# Designing a minibinder for a DUF3244 domain-containing protein

The target is a DUF3244 domain-containing protein from Pararhodonellum marinum.

Target sequence: MKTLFTFLFAVGFAFMTLANPSNTSLMEASKVEAKDQKVKVRFQEGAGKLMIKIMSSNGKLLHSQRLHVKDALVVPFDLSELPEGEYQVQIENEEEIATYYVASKAPQPAQLPLMAYGKTIDDQTINLLVVGLEEPGVTVNIRTQNGKLVHKDQVEQAEGFSKNYVLKNMKADEVYLELVDTNGRRKNIYF

Starting binder: NDDDVKERRNRIFAELAFEFVKEAKKDGLLDDPEFQETYQAILYQFKLRGMEEAREKLKEIIAQ

In silico complex, binder last:
């Protein structure tokens, strides 16, 4: 019988490549990751007794935590209540101190949408609200459902606008709005 | 001056953002994914502009 008992469970530890020669054994036993105003400190099994310090960019102590690392673990820190900027993470044991510099920056959307909201006021009146234009300038095309252009409006107001369109011989549900900003972003609004 | 222009632009942005959220809430769109994407983008813009009071007010509008 081929039985691979407990030896089968020597798995799951991520091997992390550490390339900073100024931080010898602590760099081999630890890794600091920062993203979206959060910091994660990862320790390999057996990192031992140590202290984690979070400090401002000029060295002011903000938080400290002692721990005894026996098994691999991750210690998270949330910096979202602190100003954006650079921070220091120090990991120290009896023999050495390793200092990491991390940037705490709020998450950014992958892409900002063209921010617009259209609604009917009555069956011939459409309100269009546009918010947060990157540059002034939006072309508003009013089209029939088959795409025929009925009206074009060019709006140059900075930051955005609220505007009513009154349809003369048509109802709101017979048209849609096509918005095109100065960067070529497009949004269609149906009623 | 430049500071007056920036303040005016920020005020216009906040007023439009408040109107957008109020109208979306009135229309029952708070759970709509497109509204949520836009709402988060607005909150991010308030943060970038240092407009924390406006950011908090926008959250209050949703909570009312």

All structures and binding changes described here are computed predictions, not measurements.

## Step 1: p.Glu23Arg and p.Thr38Tyr

In the binder's first helix, Glu23 lies against target Tyr117 and forms a salt bridge with target Lys119. In its second helix, Thr38 touches target Met115. Does a variant with arginine and tyrosine here at least match the starting binder?

Prediction: Yes, and it far surpasses it, becoming the working design.

Arg23 gives up the salt bridge but keeps target Tyr117, adding contact with Leu129 and a hydrogen bond to Asn127. Tyr38 covers target Pro113 and Met115 and hydrogen-bonds to Lys187 and the Leu114 backbone. Longer reach probably helps, though neither change can be credited alone.

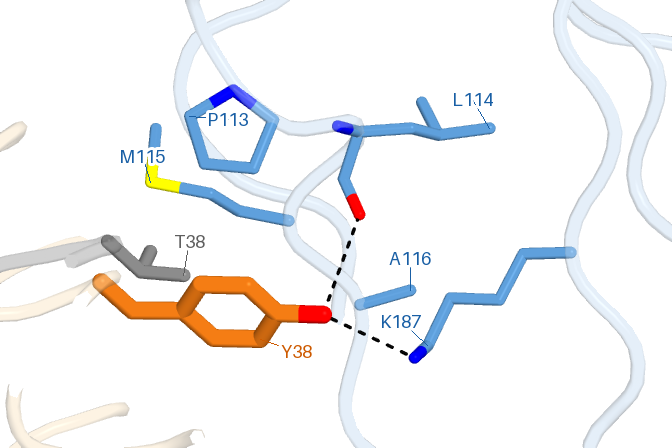
p.Thr38Tyr, with the old side chain gray, the new one orange, and target residues including Pro113, Met115 and Lys187 blue. In every panel, a dashed line is a polar contact in that particular model; a bond that most other predictions lack is treated as absent in the text.

## Step 2: p.Phe20Leu

Binder Phe20, in helix 1, rests on target Tyr117, Leu129 and Val131. What does a leucine here do to binding?

Prediction: Binding becomes stronger, and the change is carried forward.

Leu20 keeps target Leu129 and Val131 but leaves Tyr117. The contacts alone do not explain the gain; the smaller hydrophobic side chain may fit more comfortably.

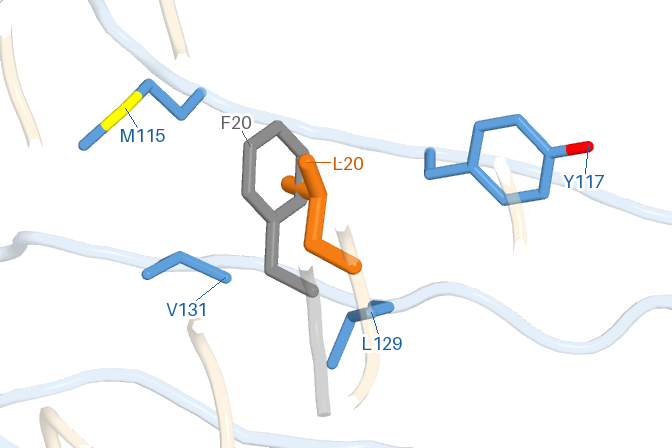
p.Phe20Leu beside target Tyr117, Leu129 and Val131.

## Step 3: p.Asp27Ile and p.Glu37Tyr

Binder Asp27, in helix 1, hydrogen-bonds to target Tyr117 and pairs with Lys119. Binder Glu37, in helix 2, touches target Pro113. Is binding better after these changes?

Prediction: No, it is about the same. The working design stays.

Ile27 makes no lasting contact, while Tyr37 still meets target Pro113. Either the lost polar contacts matter little or the changes offset each other.

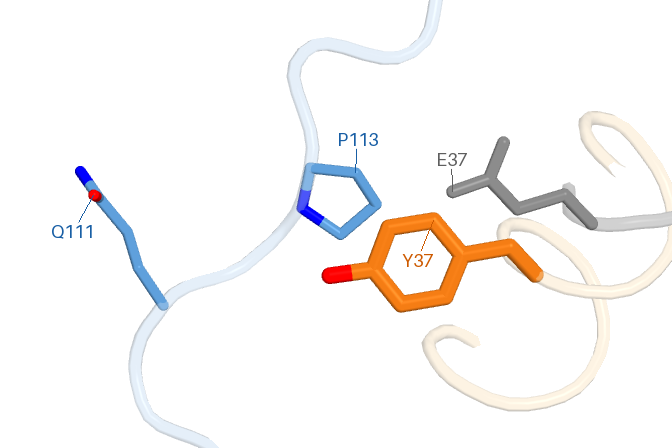
p.Glu37Tyr near target Gln111 and Pro113.

## Step 4: p.Ile12Arg and p.Ala24Phe

In binder helix 1, Ile12 touches target Glu159, and Ala24 has no lasting contact. Suppose arginine and phenylalanine replace them. What happens to binding?

Prediction: It likely improves. Both changes join the working design.

Arg12 stays against target Glu159 and hydrogen-bonds to Gln157 and the backbone of Ala158 and Gly160. Phe24 reaches target Tyr117, and binder Tyr38 adds a hydrogen bond to the target's Ala116 backbone. A positive charge beside an acidic loop and extra aromatic packing are both plausible contributors.

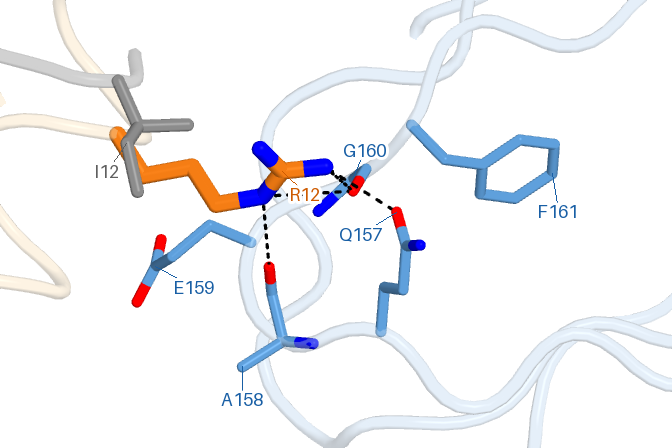
p.Ile12Arg beside target residues Gln157 to Phe161.

## Step 5: p.Tyr38Arg and p.Ala41Glu

Binder Tyr38 covers target Pro113 and Met115 and hydrogen-bonds to Leu114, Ala116 and Lys187. One turn along, binder Ala41 also touches Pro113. Does this variant hold up against the working design?

Prediction: No, it falls far short and is set aside.

The binder shifts position. Arg38 retains only target Met115, and Glu41 makes no lasting contact. Two charges probably suit this nonpolar patch poorly.

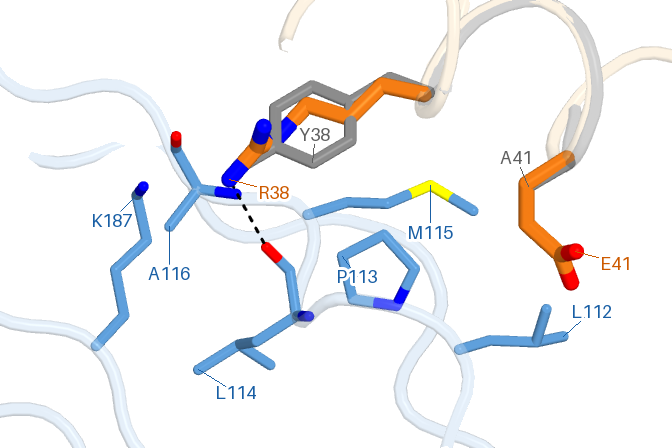
p.Tyr38Arg and p.Ala41Glu near target Pro113, Met115 and Lys187.

## Step 6: p.Glu53Ala

Binder Glu53, in helix 3, has no lasting contact with the target. What consequence does an alanine have?

Prediction: Binding becomes much weaker, and Glu53 stays.

The variant cannot be placed reliably on the target, and the contacts do not explain why. Glu53 might support the binder's own fold.

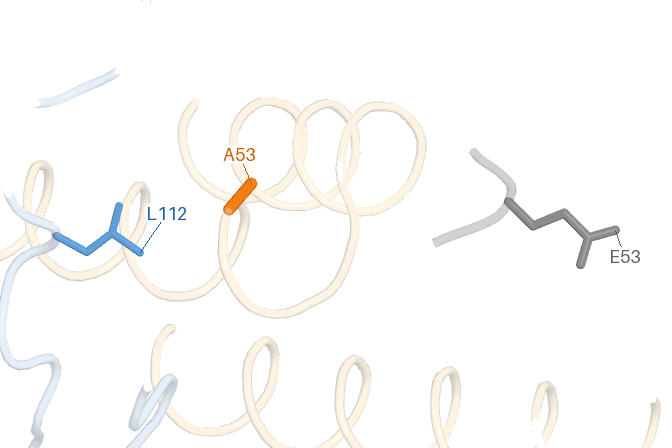
p.Glu53Ala, overlaid on the earlier design's pose, with target Leu112.

## Step 7: p.Asp3Glu

Binder Asp3, at the start of helix 1, lies away from the target. Is binding better with glutamate?

Prediction: No, it is essentially unchanged, so Asp3 stays.

Glu3 carries the same charge and likewise does not engage the target.

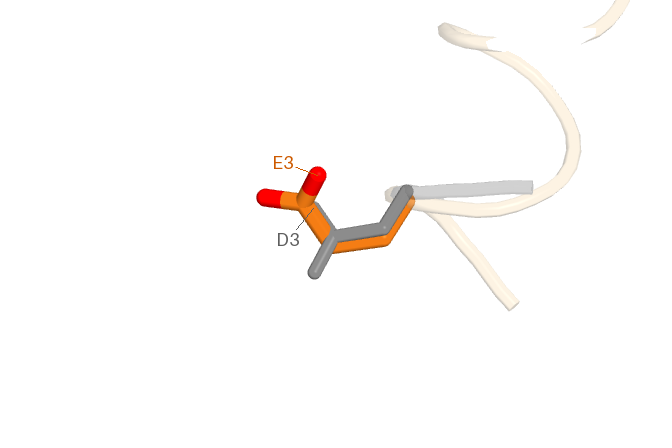
p.Asp3Glu, with no target residue close enough to draw.

## Step 8: p.Phe13Asn and p.Tyr38Phe

Binder Phe13, in helix 1, lies against target Val131, Gly132 and Glu159. Binder Tyr38 both packs on the Pro113 and Met115 patch and hydrogen-bonds around it. Suppose both changes are introduced. What follows?

Prediction: Binding probably weakens. Neither change is kept.

The binder moves, and its Arg9 loses a salt bridge to target Glu159. Asn13 touches target Leu112 and hydrogen-bonds to the backbone of Gly132 and Leu133. Phe38 packs on target Pro113, Met115 and Val131 but forms no hydrogen bonds. Losing the ring at 13, the hydroxyl at 38, or both could be responsible.

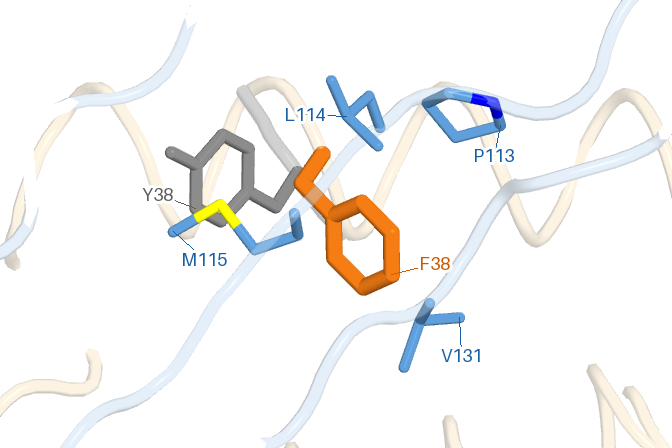
p.Tyr38Phe, with the old binder overlaid on the new pose, near target Pro113, Met115 and Val131.

## Step 9: p.Asp2Glu

Binder Asp2, in helix 1, has no lasting target contact. Is the glutamate variant at least as good as the working design?

Prediction: Yes, it roughly matches it, but does not replace it.

Glu2 also stays clear of the interface, so its extra length probably matters little.

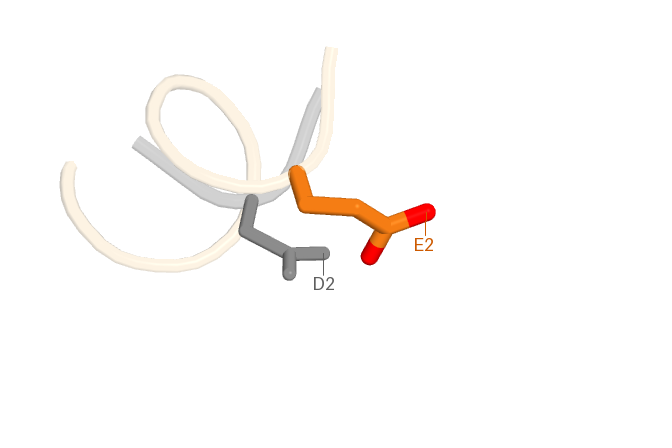
p.Asp2Glu, with no target residue near enough to show.

## Step 10: p.Leu16Asn and p.Tyr38His

Binder Leu16, in helix 1, nestles against target Val131, Glu159, Gly160 and Phe161. Binder Tyr38 lies over target Pro113 and Met115, with hydrogen bonds alongside. How do these changes affect binding?

Prediction: Binding becomes far weaker, and both are dropped.

Asn16 touches target Leu129 and Val131 and hydrogen-bonds to the Glu159 backbone, but leaves Gly160 and Phe161. His38 keeps the packing without the hydrogen bonds, and binder Arg12 loses its hydrogen bonds too. Burying a polar amide in a hydrophobic site is probably costly, although His38 may share the blame.

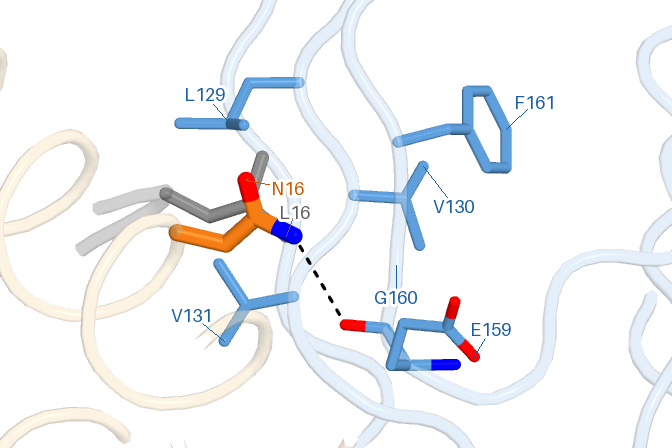
p.Leu16Asn among target Leu129, Val131, Glu159 and Phe161.

## Step 11: p.Glu37Tyr and p.Gln45Glu

In binder helix 2, Glu37 touches target Pro113, and Gln45 only grazes target Leu112. Is binding better with this pair of changes?

Prediction: No, it is about level. The working design stands.

Tyr37 keeps target Pro113, and Glu45 settles against Leu112. Binder Tyr38 loses its hydrogen bonds to the target backbone, suggesting that these are dispensable or compensated here.

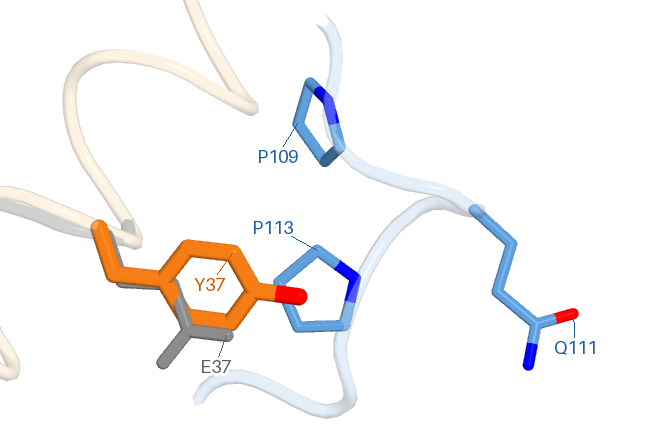
p.Glu37Tyr, with the old binder overlaid on the new pose, near target Pro109, Gln111 and Pro113.

## Step 12: p.Arg12Met and p.Phe24Met

Binder Arg12 hydrogen-bonds to the target loop around Glu159, and binder Phe24 rests on target Tyr117. Suppose both become methionine. What happens to binding?

Prediction: Probably very little. Arg12 and Phe24 remain.

Met12 loses the hydrogen bonds but still touches target Glu159, and Met24 keeps Tyr117. The gain in step 4 may therefore owe more to side-chain reach and packing than to charge or aromaticity.

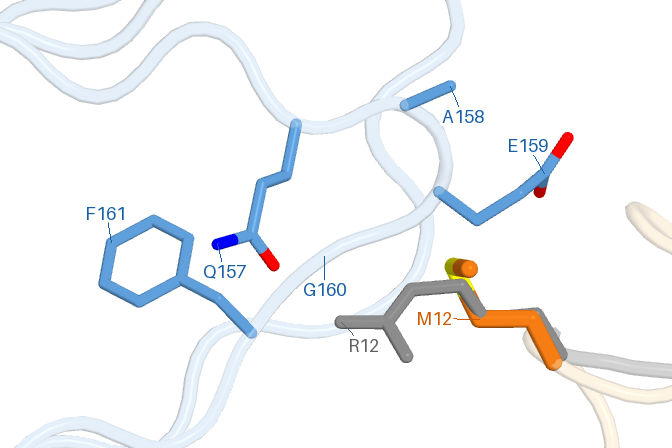
p.Arg12Met beside target Gln157, Ala158, Glu159 and Gly160.

## Step 13: p.Asp32Thr

Binder Asp32 sits in the loop after helix 1, off the interface. Does the threonine variant keep pace with the working design?

Prediction: Yes, it comes out about equal, and Asp32 is retained.

Thr32 makes no lasting target contact either, which probably explains the tolerance.

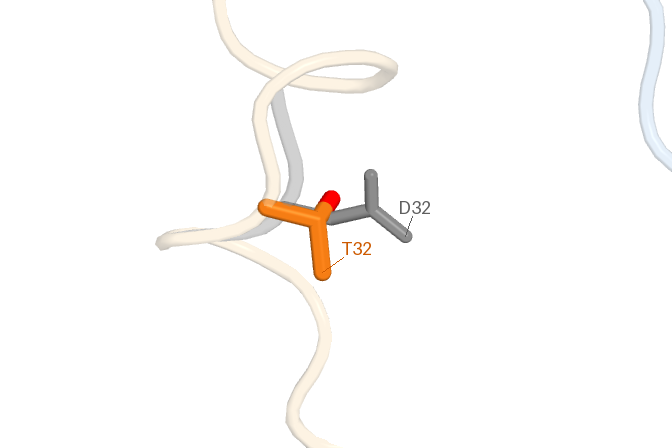
p.Asp32Thr, with the old binder overlaid on the new pose and no target residue close enough to draw.

## Step 14: p.Glu19Lys and p.Leu58Ala

Binder Glu19, in helix 1, touches target Leu129, while binder Leu58, in helix 3, has no lasting target contact. What do these changes do to binding?

Prediction: Nothing appreciable, and neither is adopted.

Lys19 still touches target Leu129, and Ala58 stays off the interface. The contact at 19 probably relies on the side chain's carbon stem more than its charge.

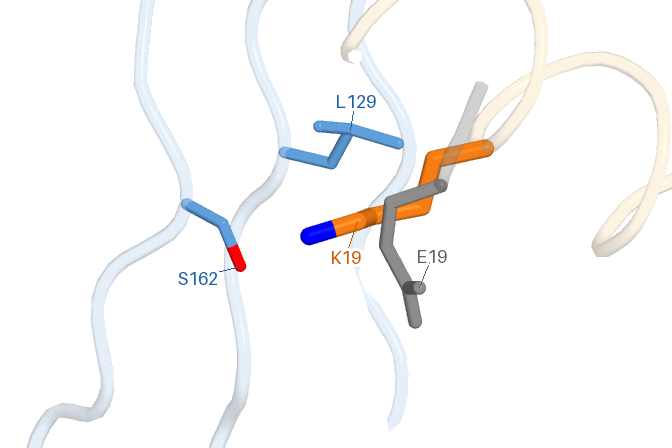
p.Glu19Lys near target Leu129 and Ser162.

## Step 15: p.Tyr44Ile

Binder Tyr44, in helix 2, lies along target Pro107, Gln108 and Pro109. Is binding better with isoleucine?

Prediction: No, it is much the same, so Tyr44 stays.

Ile44 touches only target Pro109, suggesting that broader coverage of this loop adds little.

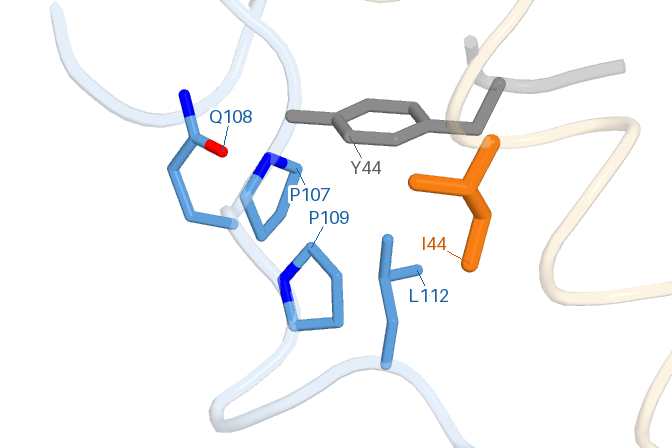
p.Tyr44Ile near target Pro107, Gln108, Pro109 and Leu112.

## Step 16: p.Arg49Lys

Binder Arg49, in helix 2, forms a salt bridge with target Glu159. Suppose lysine takes its place. How does binding respond?

Prediction: It probably weakens, and Arg49 is kept.

Lys49 makes no lasting contact, and binder Arg12 loses its hydrogen bonds to the target backbone. Positive charge alone seems insufficient; arginine's longer reach and forked tip probably secure the salt bridge.

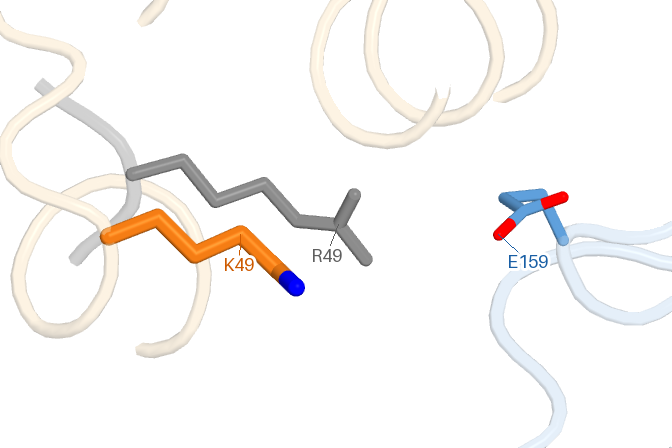
p.Arg49Lys near target Glu159.

## The final design

The best design is the one from step 4, carrying p.Ile12Arg, p.Phe20Leu, p.Glu23Arg, p.Ala24Phe and p.Thr38Tyr. It is predicted to bind far better than the starting binder, with a confidently modelled interface.

Final binder: NDDDVKERRNRRFAELAFELVKRFKKDGLLDDPEFQEYYQAILYQFKLRGMEEAREKLKEIIAQ

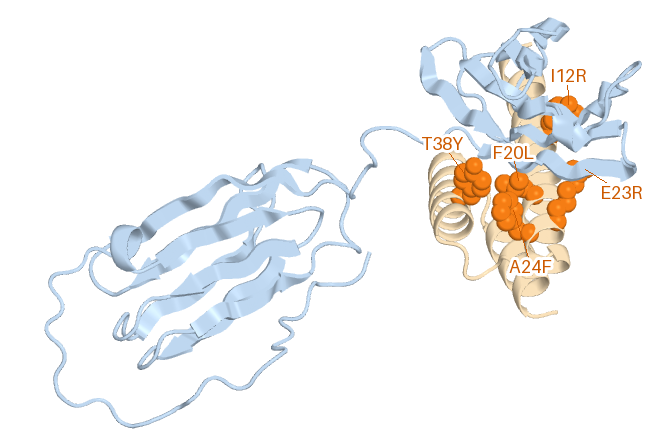
The final complex, with the target pale blue, the binder pale orange, and side chains that differ from the start as orange spheres.

## What this target wants

The predictions favor hydrophobic side chains at binder positions 13, 16 and 20, over target Leu129, Val131 and Phe161, with leucine preferred to phenylalanine at 20. Around target Tyr117, they favor arginine at 23 and phenylalanine or methionine at 24. Over target Pro113 and Met115, they favor tyrosine at 38 beside a small alanine at 41. Apart from position 20, these preferences come from combined changes.

At target Glu159, the models favor arginine at binder position 49, supported by Arg9 and a long side chain at 12. Binder positions 2, 3, 19, 27, 32, 37, 44, 45 and 58 appear tolerant of the changes tried.

The predictions argue against asparagine at 13 or 16, charges at 38 and 41, and replacing Tyr38, though each was tried alongside another change. They also disfavor lysine at 49 and alanine at 53, even though Glu53 makes no lasting contact with the target.